# A Minibinder Interface with Maltose O-Acetyltransferase

The target was maltose O-acetyltransferase from Bacteroidales.

Target sequence: MNETKKDIIKMMRNGEPVSMADPDYATAAAVIAETWKKCEEINCVPNSFAELHDVIVEKLGIALPKSSNIVQPFHIDMASGLEIGENVFINYNCSMMSCGGIIIEDNVQIGPNVMLVTTNHDFTKREWVLHKPITIKKGAWIGGRSLILPGVTIGKNAVVAGGAVVTKDVEPNTIVGGNPAKVIKRL

Starting minibinder: SSAESYRLLLQQIKYGATVFFAGDDDGEGAISLEEFESMMDQVKDEVLAEVYERVRNQFVAFAKEFSSSPDGALDPLEFWQFMQQLQDQ

Predicted starting complex, target first:
Amino acid sequence: MNETKKDIIKMMRNGEPVSMADPDYATAAAVIAETWKKCEEINCVPNSFAELHDVIVEKLGIALPKSSNIVQPFHIDMASGLEIGENVFINYNCSMMSCGGIIIEDNVQIGPNVMLVTTNHDFTKREWVLHKPITIKKGAWIGGRSLILPGVTIGKNAVVAGGAVVTKDVEPNTIVGGNPAKVIKRL
Amino acid sequence: SSAESYRLLLQQIKYGATVFFAGDDDGEGAISLEEFESMMDQVKDEVLAEVYERVRNQFVAFAKEFSSSPDGALDPLEFWQFMQQLQDQ
Repeated sequence: MNETKKDIIKMMRNGEPVSMADPDYATAAAVIAETWKKCEEINCVPNSFAELHDVIVEKLGIALPKSSNIVQPFHIDMASGLEIGENVFINYNCSMMSCGGIIIEDNVQIGPNVMLVTTNHDFTKREWVLHKPITIKKGAWIGGRSLILPGVTIGKNAVVAGGAVVTKDVEPNTIVGGNPAKVIKRL
Repeated sequence: SSAESYRLLLQQIKYGATVFFAGDDDGEGAISLEEFESMMDQVKDEVLAEVYERVRNQFVAFAKEFSSSPDGALDPLEFWQFMQQLQDQ
């Protein structure tokens, strides 16, 4: 008898449907739970910006450049799903549901209370989860309390106005706003 | 040290600016020198005065050359370009 255990995390990253009822899902669930615990440990202790960078690298294992930071409190679902470039600043109260993969390129600035969501459910089989990556291209600026939905690419130097719900890709060098977000200005 | 002062000041500016632009629902907000100073003042006692003044003067010089506003305020794109200039030092 030959059994191959599913690599659930790889499937999430590849956008393959995953059932939470699958026994193999436990491996991803454990990683998510541990990541949440580590976020809570960080968030409960005040840190200077310098201390915070080092604590994030140590506890979460994220390859966070010295030039970049994530202000506490924050929530991350999966550290391995989060890639952060140079000179990135992510302000407080951000949630990064990163199982589907989140790439934040150099010089991106993210305002407070932003939610980046890579996870969705199948509308008819709700125990099935679907993941699509988010990419935030170089120099983009994400306004506070914005929601970025699964599969969205934010183009180079784009601006997402505060409070926006971004459901589709944002063109480079544009400003979008509203719910659903639409182009308000071309830069 | 100067390097430590500079790094702290840059992170404080990013902290303040991303809050300042957080409610900008049309992309037309702009940071004035006064607002920029207010951000830096939060850590004024923790940074070298010469570093504070150098960064302040860089804002003034950048605004004079590149601001599209008569009062020298920097809109989000202009402010981002200014920050990129600071980070390259």

All structures and effects on binding described here were computed rather than measured.

## Helix 1 and helix 4

In the first round, the predicted affinity of the R7M variant came out about even with that of the starting design. Arg7, in the binder's first helix, had no persistent partner, and methionine only grazed the target's Lys66. The starting design remained the baseline.

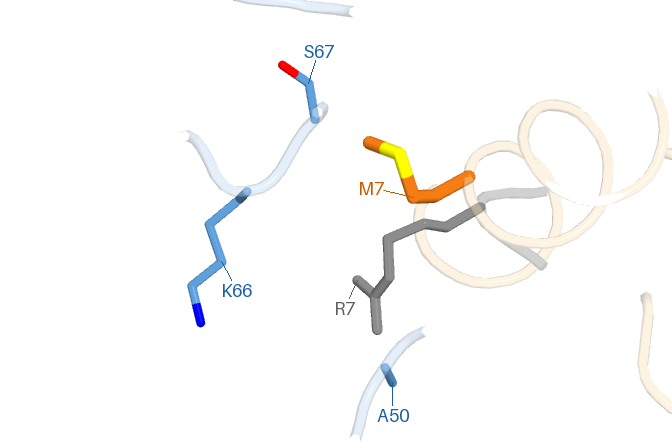
R7M, with the old side chain in gray, the new one in orange, and target residues Ala50, Lys66 and Ser67 in blue. In every panel, a dashed line is a polar contact in that particular model; the text counts only contacts that most of the models share.

Round 2 paired Q12Y with Q87N, which together improved predicted affinity. In helix 1, Gln12 had only brushed the target's Phe49, whereas tyrosine rested against it, pairing aromatic side chains. In helix 4, the shorter amide at position 87 kept its contact with the target's own Asn87. Neither mutation could be credited alone, and both entered the baseline.

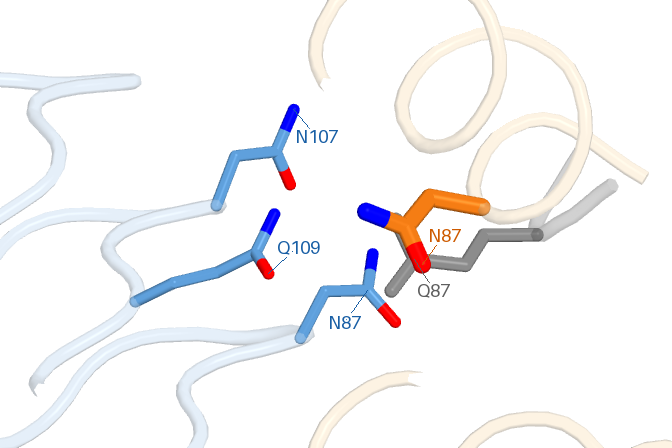
Q87N in the binder, with target residues Asn87, Asn107 and Gln109.

## The loop after helix 1 and the face of helix 4

Round 3 evaluated D26M, which neither helped nor hurt modelled binding. Neither aspartate nor methionine at this loop position held a contact with the target. A hydrogen bond appeared between the binder's Lys14 and the backbone of target Asn87 without evident benefit, and the baseline was unchanged.

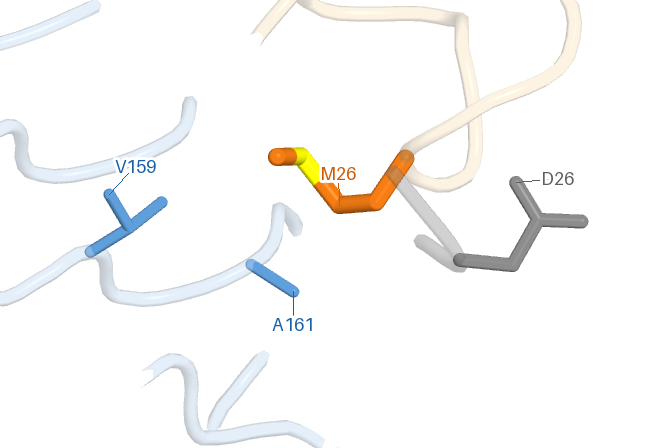
D26M, with target residues Val159 and Ala161.

When introduced in round 4, W80M improved predicted binding. The helix 4 tryptophan had lain against the target's Gln109 and Trp141; methionine kept Trp141 and exchanged the polar Gln109 for the nonpolar Val159. A flexible hydrophobic chain may have fitted this surface better than a rigid indole. The mutation was carried forward.

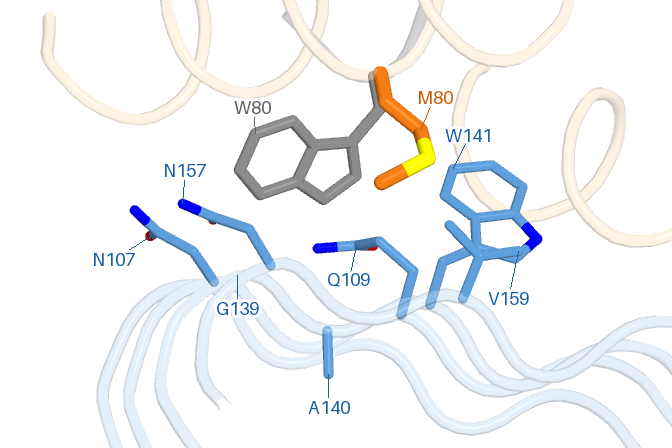
W80M, with target residues including Gln109, Trp141 and Val159.

R7K and D25R, placed in the baseline in round 5, shifted computed binding unfavorably. In this baseline Arg7 lay against the target's Lys66 and Ser67, but lysine only skimmed Lys66. The loop's Arg25, like the aspartate before it, made merely glancing contacts around target Ala161 and Ile184. The binder's Gln11 also lost its packing against target Asn69 and Phe89, so a looser helix 1 may have been the cost. Both mutations were dropped.

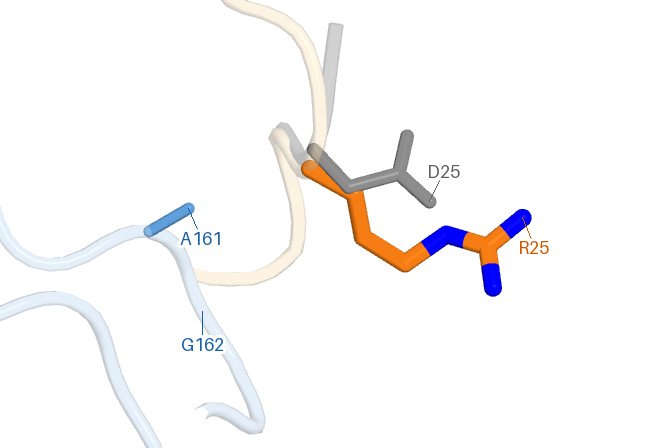
D25R, with target residues Ala161 and Gly162.

Applied to the baseline in round 6, D26M was predicted to favor binding. This time methionine settled against the target's Ala161, a small nonpolar residue better matched to it than to a carboxylate. The binder's Gly23 formed a main-chain hydrogen bond with target Gly162, its Val19 reached target Pro112, and its Asp88 bonded to target Asn107, although its Phe21 left target Trp141. Only W80M separated this background from that of round 3, suggesting that the loop's fit depended on helix 4. Met26 was retained.

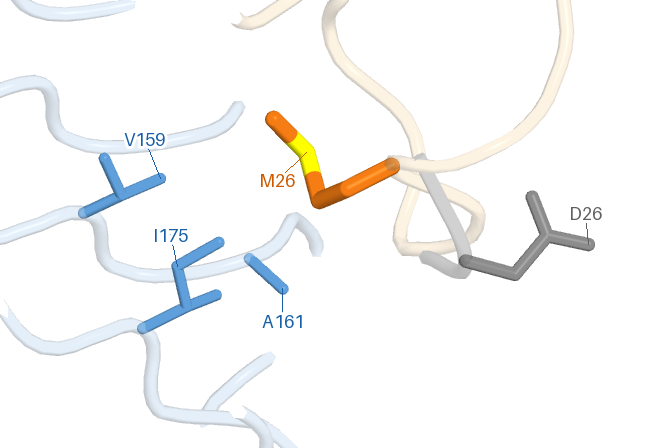
D26M, with target residues Val159, Ala161 and Ile175.

In round 7, the expected affinity of the variant carrying L77F and Q84W fell behind the baseline. In helix 4, Phe77 kept leucine's contact with target Leu187 but not with Ile175. Trp84 replaced glutamine's hydrogen bond to target Asn157 with one to the backbone of Gly139 and lay against both. Meanwhile, the contacts just gained by the binder's Val19, Gly23 and Met26 disappeared, perhaps because the bulkier helix sat differently. The pair was discarded.

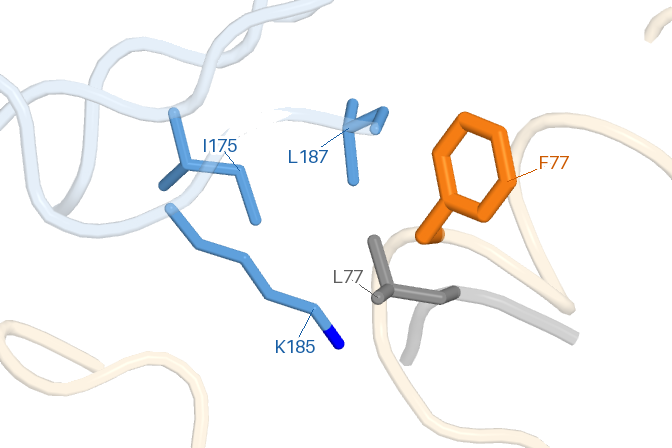
L77F, with target residues Ile175, Lys185 and Leu187.

Round 8 combined V19L, D24E and P76L, which raised predicted affinity. Pro76 had made no lasting contact, whereas leucine joined the binder's Met80 against target Trp141 and Val159. In helix 1, Leu19 kept valine's target partners, Tyr92 and Pro112, while the loop's Glu24 touched target Gly162 more lightly than aspartate had. The binder's Phe21 also returned to Trp141, although its Asp88 lost the bond to target Asn107. Fuller burial of Trp141 was a plausible explanation, but no mutation was isolated. All three were kept.

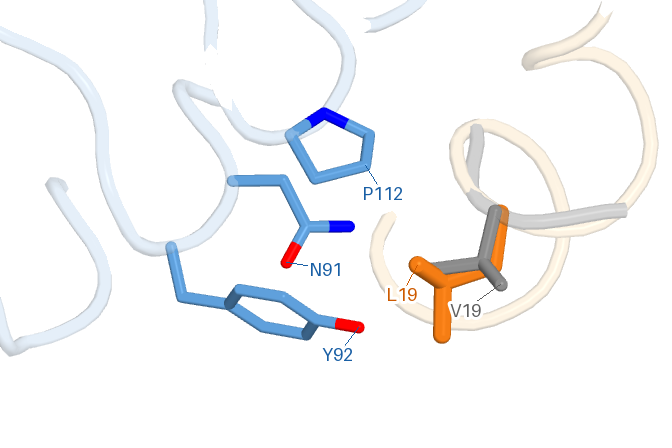
V19L, with target residues Asn91, Tyr92 and Pro112.

## Around the target's Phe49, Gly162 and Asn107

Round 9 evaluated Y12Q, A22S and E35D, which together made little difference to modelled binding. Restoring Gln12 loosened the contact with target Phe49, though the binder's Gln11 now lay against that ring. In the loop, Ser22 kept alanine's main-chain hydrogen bond to target Gly144 but lost Pro112. Position 35, in helix 2, engaged the target in neither form. Gains and losses may have cancelled, and the baseline stood.

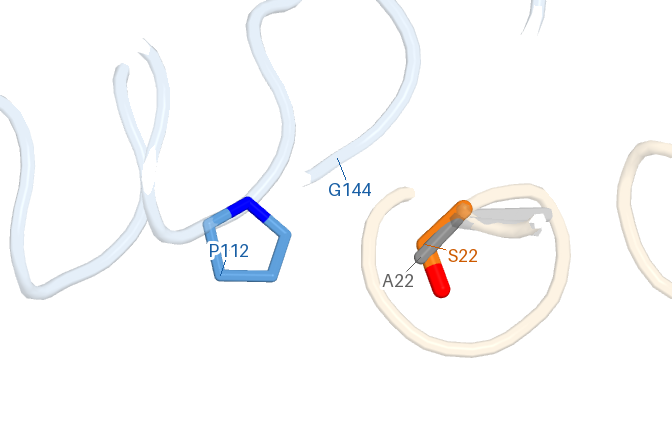
A22S, with target residues Pro112 and Gly144.

When introduced in round 10, G23H had no appreciable effect on predicted binding. The loop glycine's main-chain hydrogen bond with target Gly162 gave way to a faint touch from histidine. The contacts did not explain why this loss was tolerated. Glycine stayed.

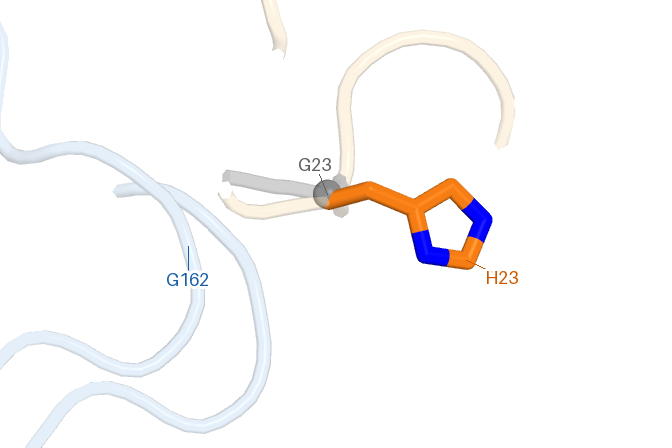
G23H, with target residue Gly162.

N87H, placed in the baseline in round 11, left computed binding about where it was. The helix 4 histidine preserved the contact with target Asn87 and both leaned on and hydrogen-bonded to Asn107. Such polar contacts may gain little over those made with water. The mutation was not adopted.

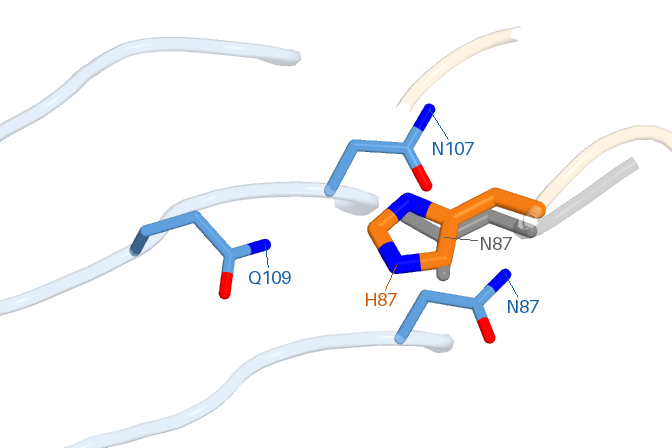
N87H in the binder, with target residues Asn87, Asn107 and Gln109.

Applied together in round 12, Y12F and G23Y were predicted to be neutral for binding. Phenylalanine met target Phe49 as tyrosine had, suggesting that this contact did not need the hydroxyl. Tyr23 traded glycine's main-chain hydrogen bond for packing against target Arg145 and Gly162. Neither was carried forward.

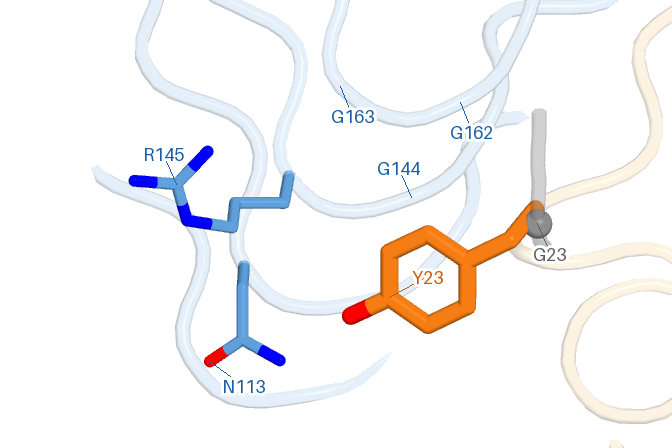
G23Y, with target residues including Arg145 and Gly162.

## The face of helix 1 and the adjoining loop

In round 13, the predicted affinity of the T18K variant came out far behind the baseline. Thr18, in helix 1, had hydrogen-bonded to target Asn91 while nestling against Ile110 and Trp141, a site suited to its hydroxyl and methyl groups. The variant could not be placed reliably on the target, so its contacts were unknown; a long, charged chain probably could not be accommodated there. Threonine was retained.

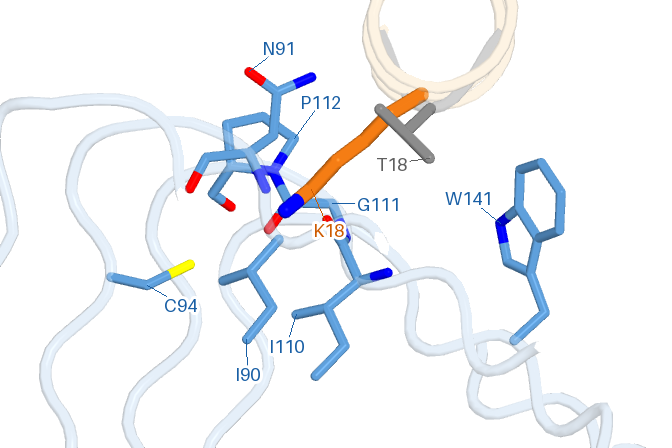
T18K laid onto the baseline's pose, with target residues including Asn91, Ile110 and Trp141.

Round 14 brought together Q11Y, K14V and Y15N, which greatly weakened predicted affinity. Along helix 1, Gln11 had hydrogen-bonded to target Asn69, and Lys14 had lain across target Phe89 and Gln109. Tyr15 had sat among the target's Phe49, Val71, Phe89, Asn91 and Tyr92, with a backbone hydrogen bond to Asn91. No dependable binding mode emerged for the variant. Removing a ring from that largely aromatic site was a likely cause, though it could not be separated from the other changes. All three were rejected.

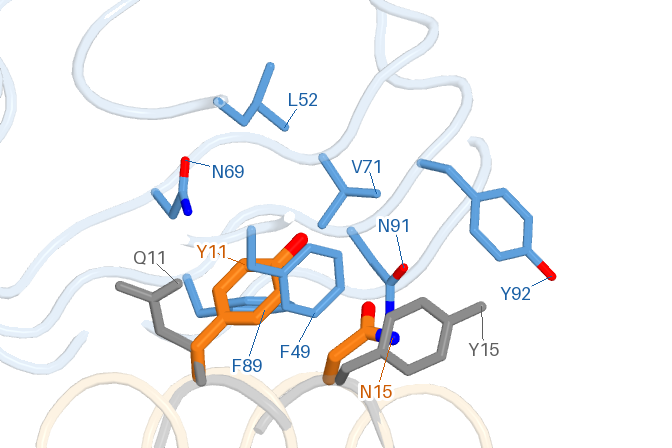
Y15N and Q11Y laid onto the baseline's pose, with target residues including Phe49, Asn69, Phe89 and Tyr92.

Round 15 evaluated A22S with G27I, which helped modelled binding. Gly27 had made no stable contact, whereas isoleucine reached from the loop to the similarly hydrophobic Ile175 of the target. Ser22 again kept the bond to target Gly144 and gave up Pro112. Target Trp141 also gained packing from the binder's Ala17 and a hydrogen bond from the backbone of its Phe21. Because A22S had belonged to a neutral set in round 9, Ile27 was the likelier contributor, but it was not tested alone. Both joined the baseline.

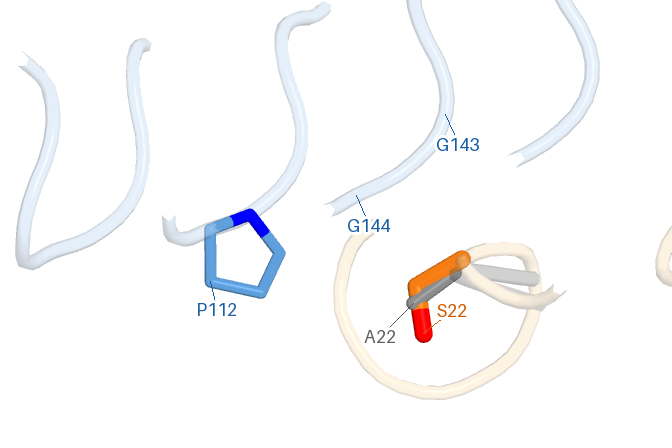
A22S, with target residues Pro112, Gly143 and Gly144.

When introduced in round 16, Q11M left predicted binding essentially unchanged. Methionine spread from helix 1 across the target's Ser67, Ser68, Asn69 and Phe89 but gave up glutamine's hydrogen bond to Asn69, and the binder's Lys14 lost target Gln109. The broader packing apparently only offset these losses, and Gln11 remained.

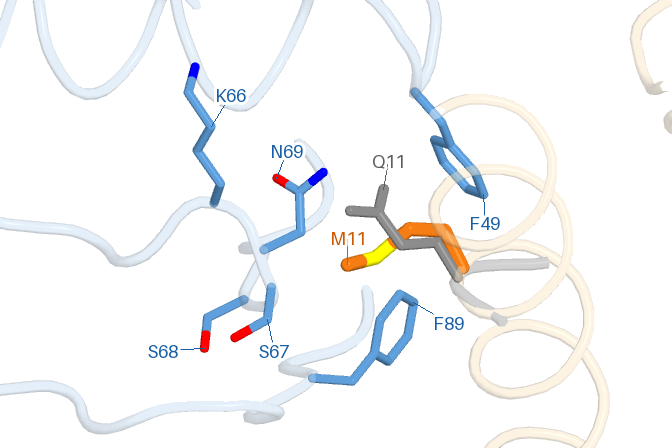
Q11M, with target residues including Ser67, Ser68, Asn69 and Phe89.

## The interface as a whole

The best design overall came from round 15 and was predicted to bind far better than the start. It carried Q12Y, V19L, A22S, D24E, D26M, G27I, P76L, W80M and Q87N, and its interface was modelled with confidence.

Final minibinder: SSAESYRLLLQYIKYGATLFFSGEDMIEGAISLEEFESMMDQVKDEVLAEVYERVRNQFVAFAKEFSSSPDGALDLLEFMQFMQQLNDQ

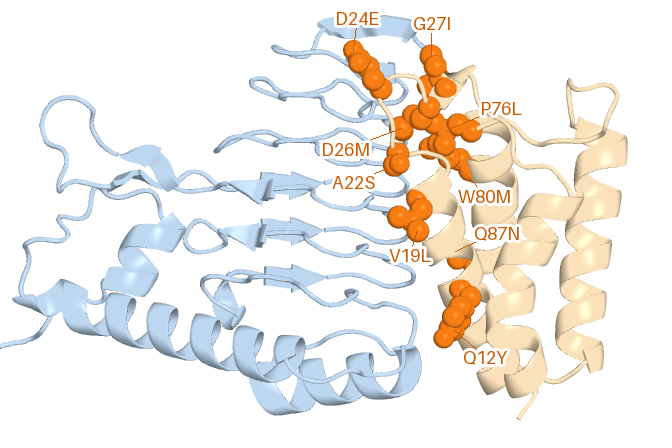
The final complex, with the target in pale blue, the binder in pale orange, and side chains that differ from the start as orange spheres.

The predictions favored a binder anchored by helix 1, with a compact, hydrogen-bonding threonine at position 18 beside target Asn91 and an aromatic Tyr15, accompanied by Lys14, near target Phe89. They also favored enclosing the target's Trp141 and Val159 in hydrophobic side chains: the best design had leucine at 76 and methionine at 80, with its Phe21 and Phe79 also against the tryptophan. In the loop, it placed nonpolar residues at 26 and 27 against target Ala161 and Ile175, the methionine helping only once Met80 was present.

Binder positions 11, 12, 23 and 87 accepted alternatives with little predicted change. The predictions disfavored larger aromatics at 77 and 84 together, the pairing of R7K with D25R, and above all lysine at 18 or the joint replacement of Gln11, Lys14 and Tyr15.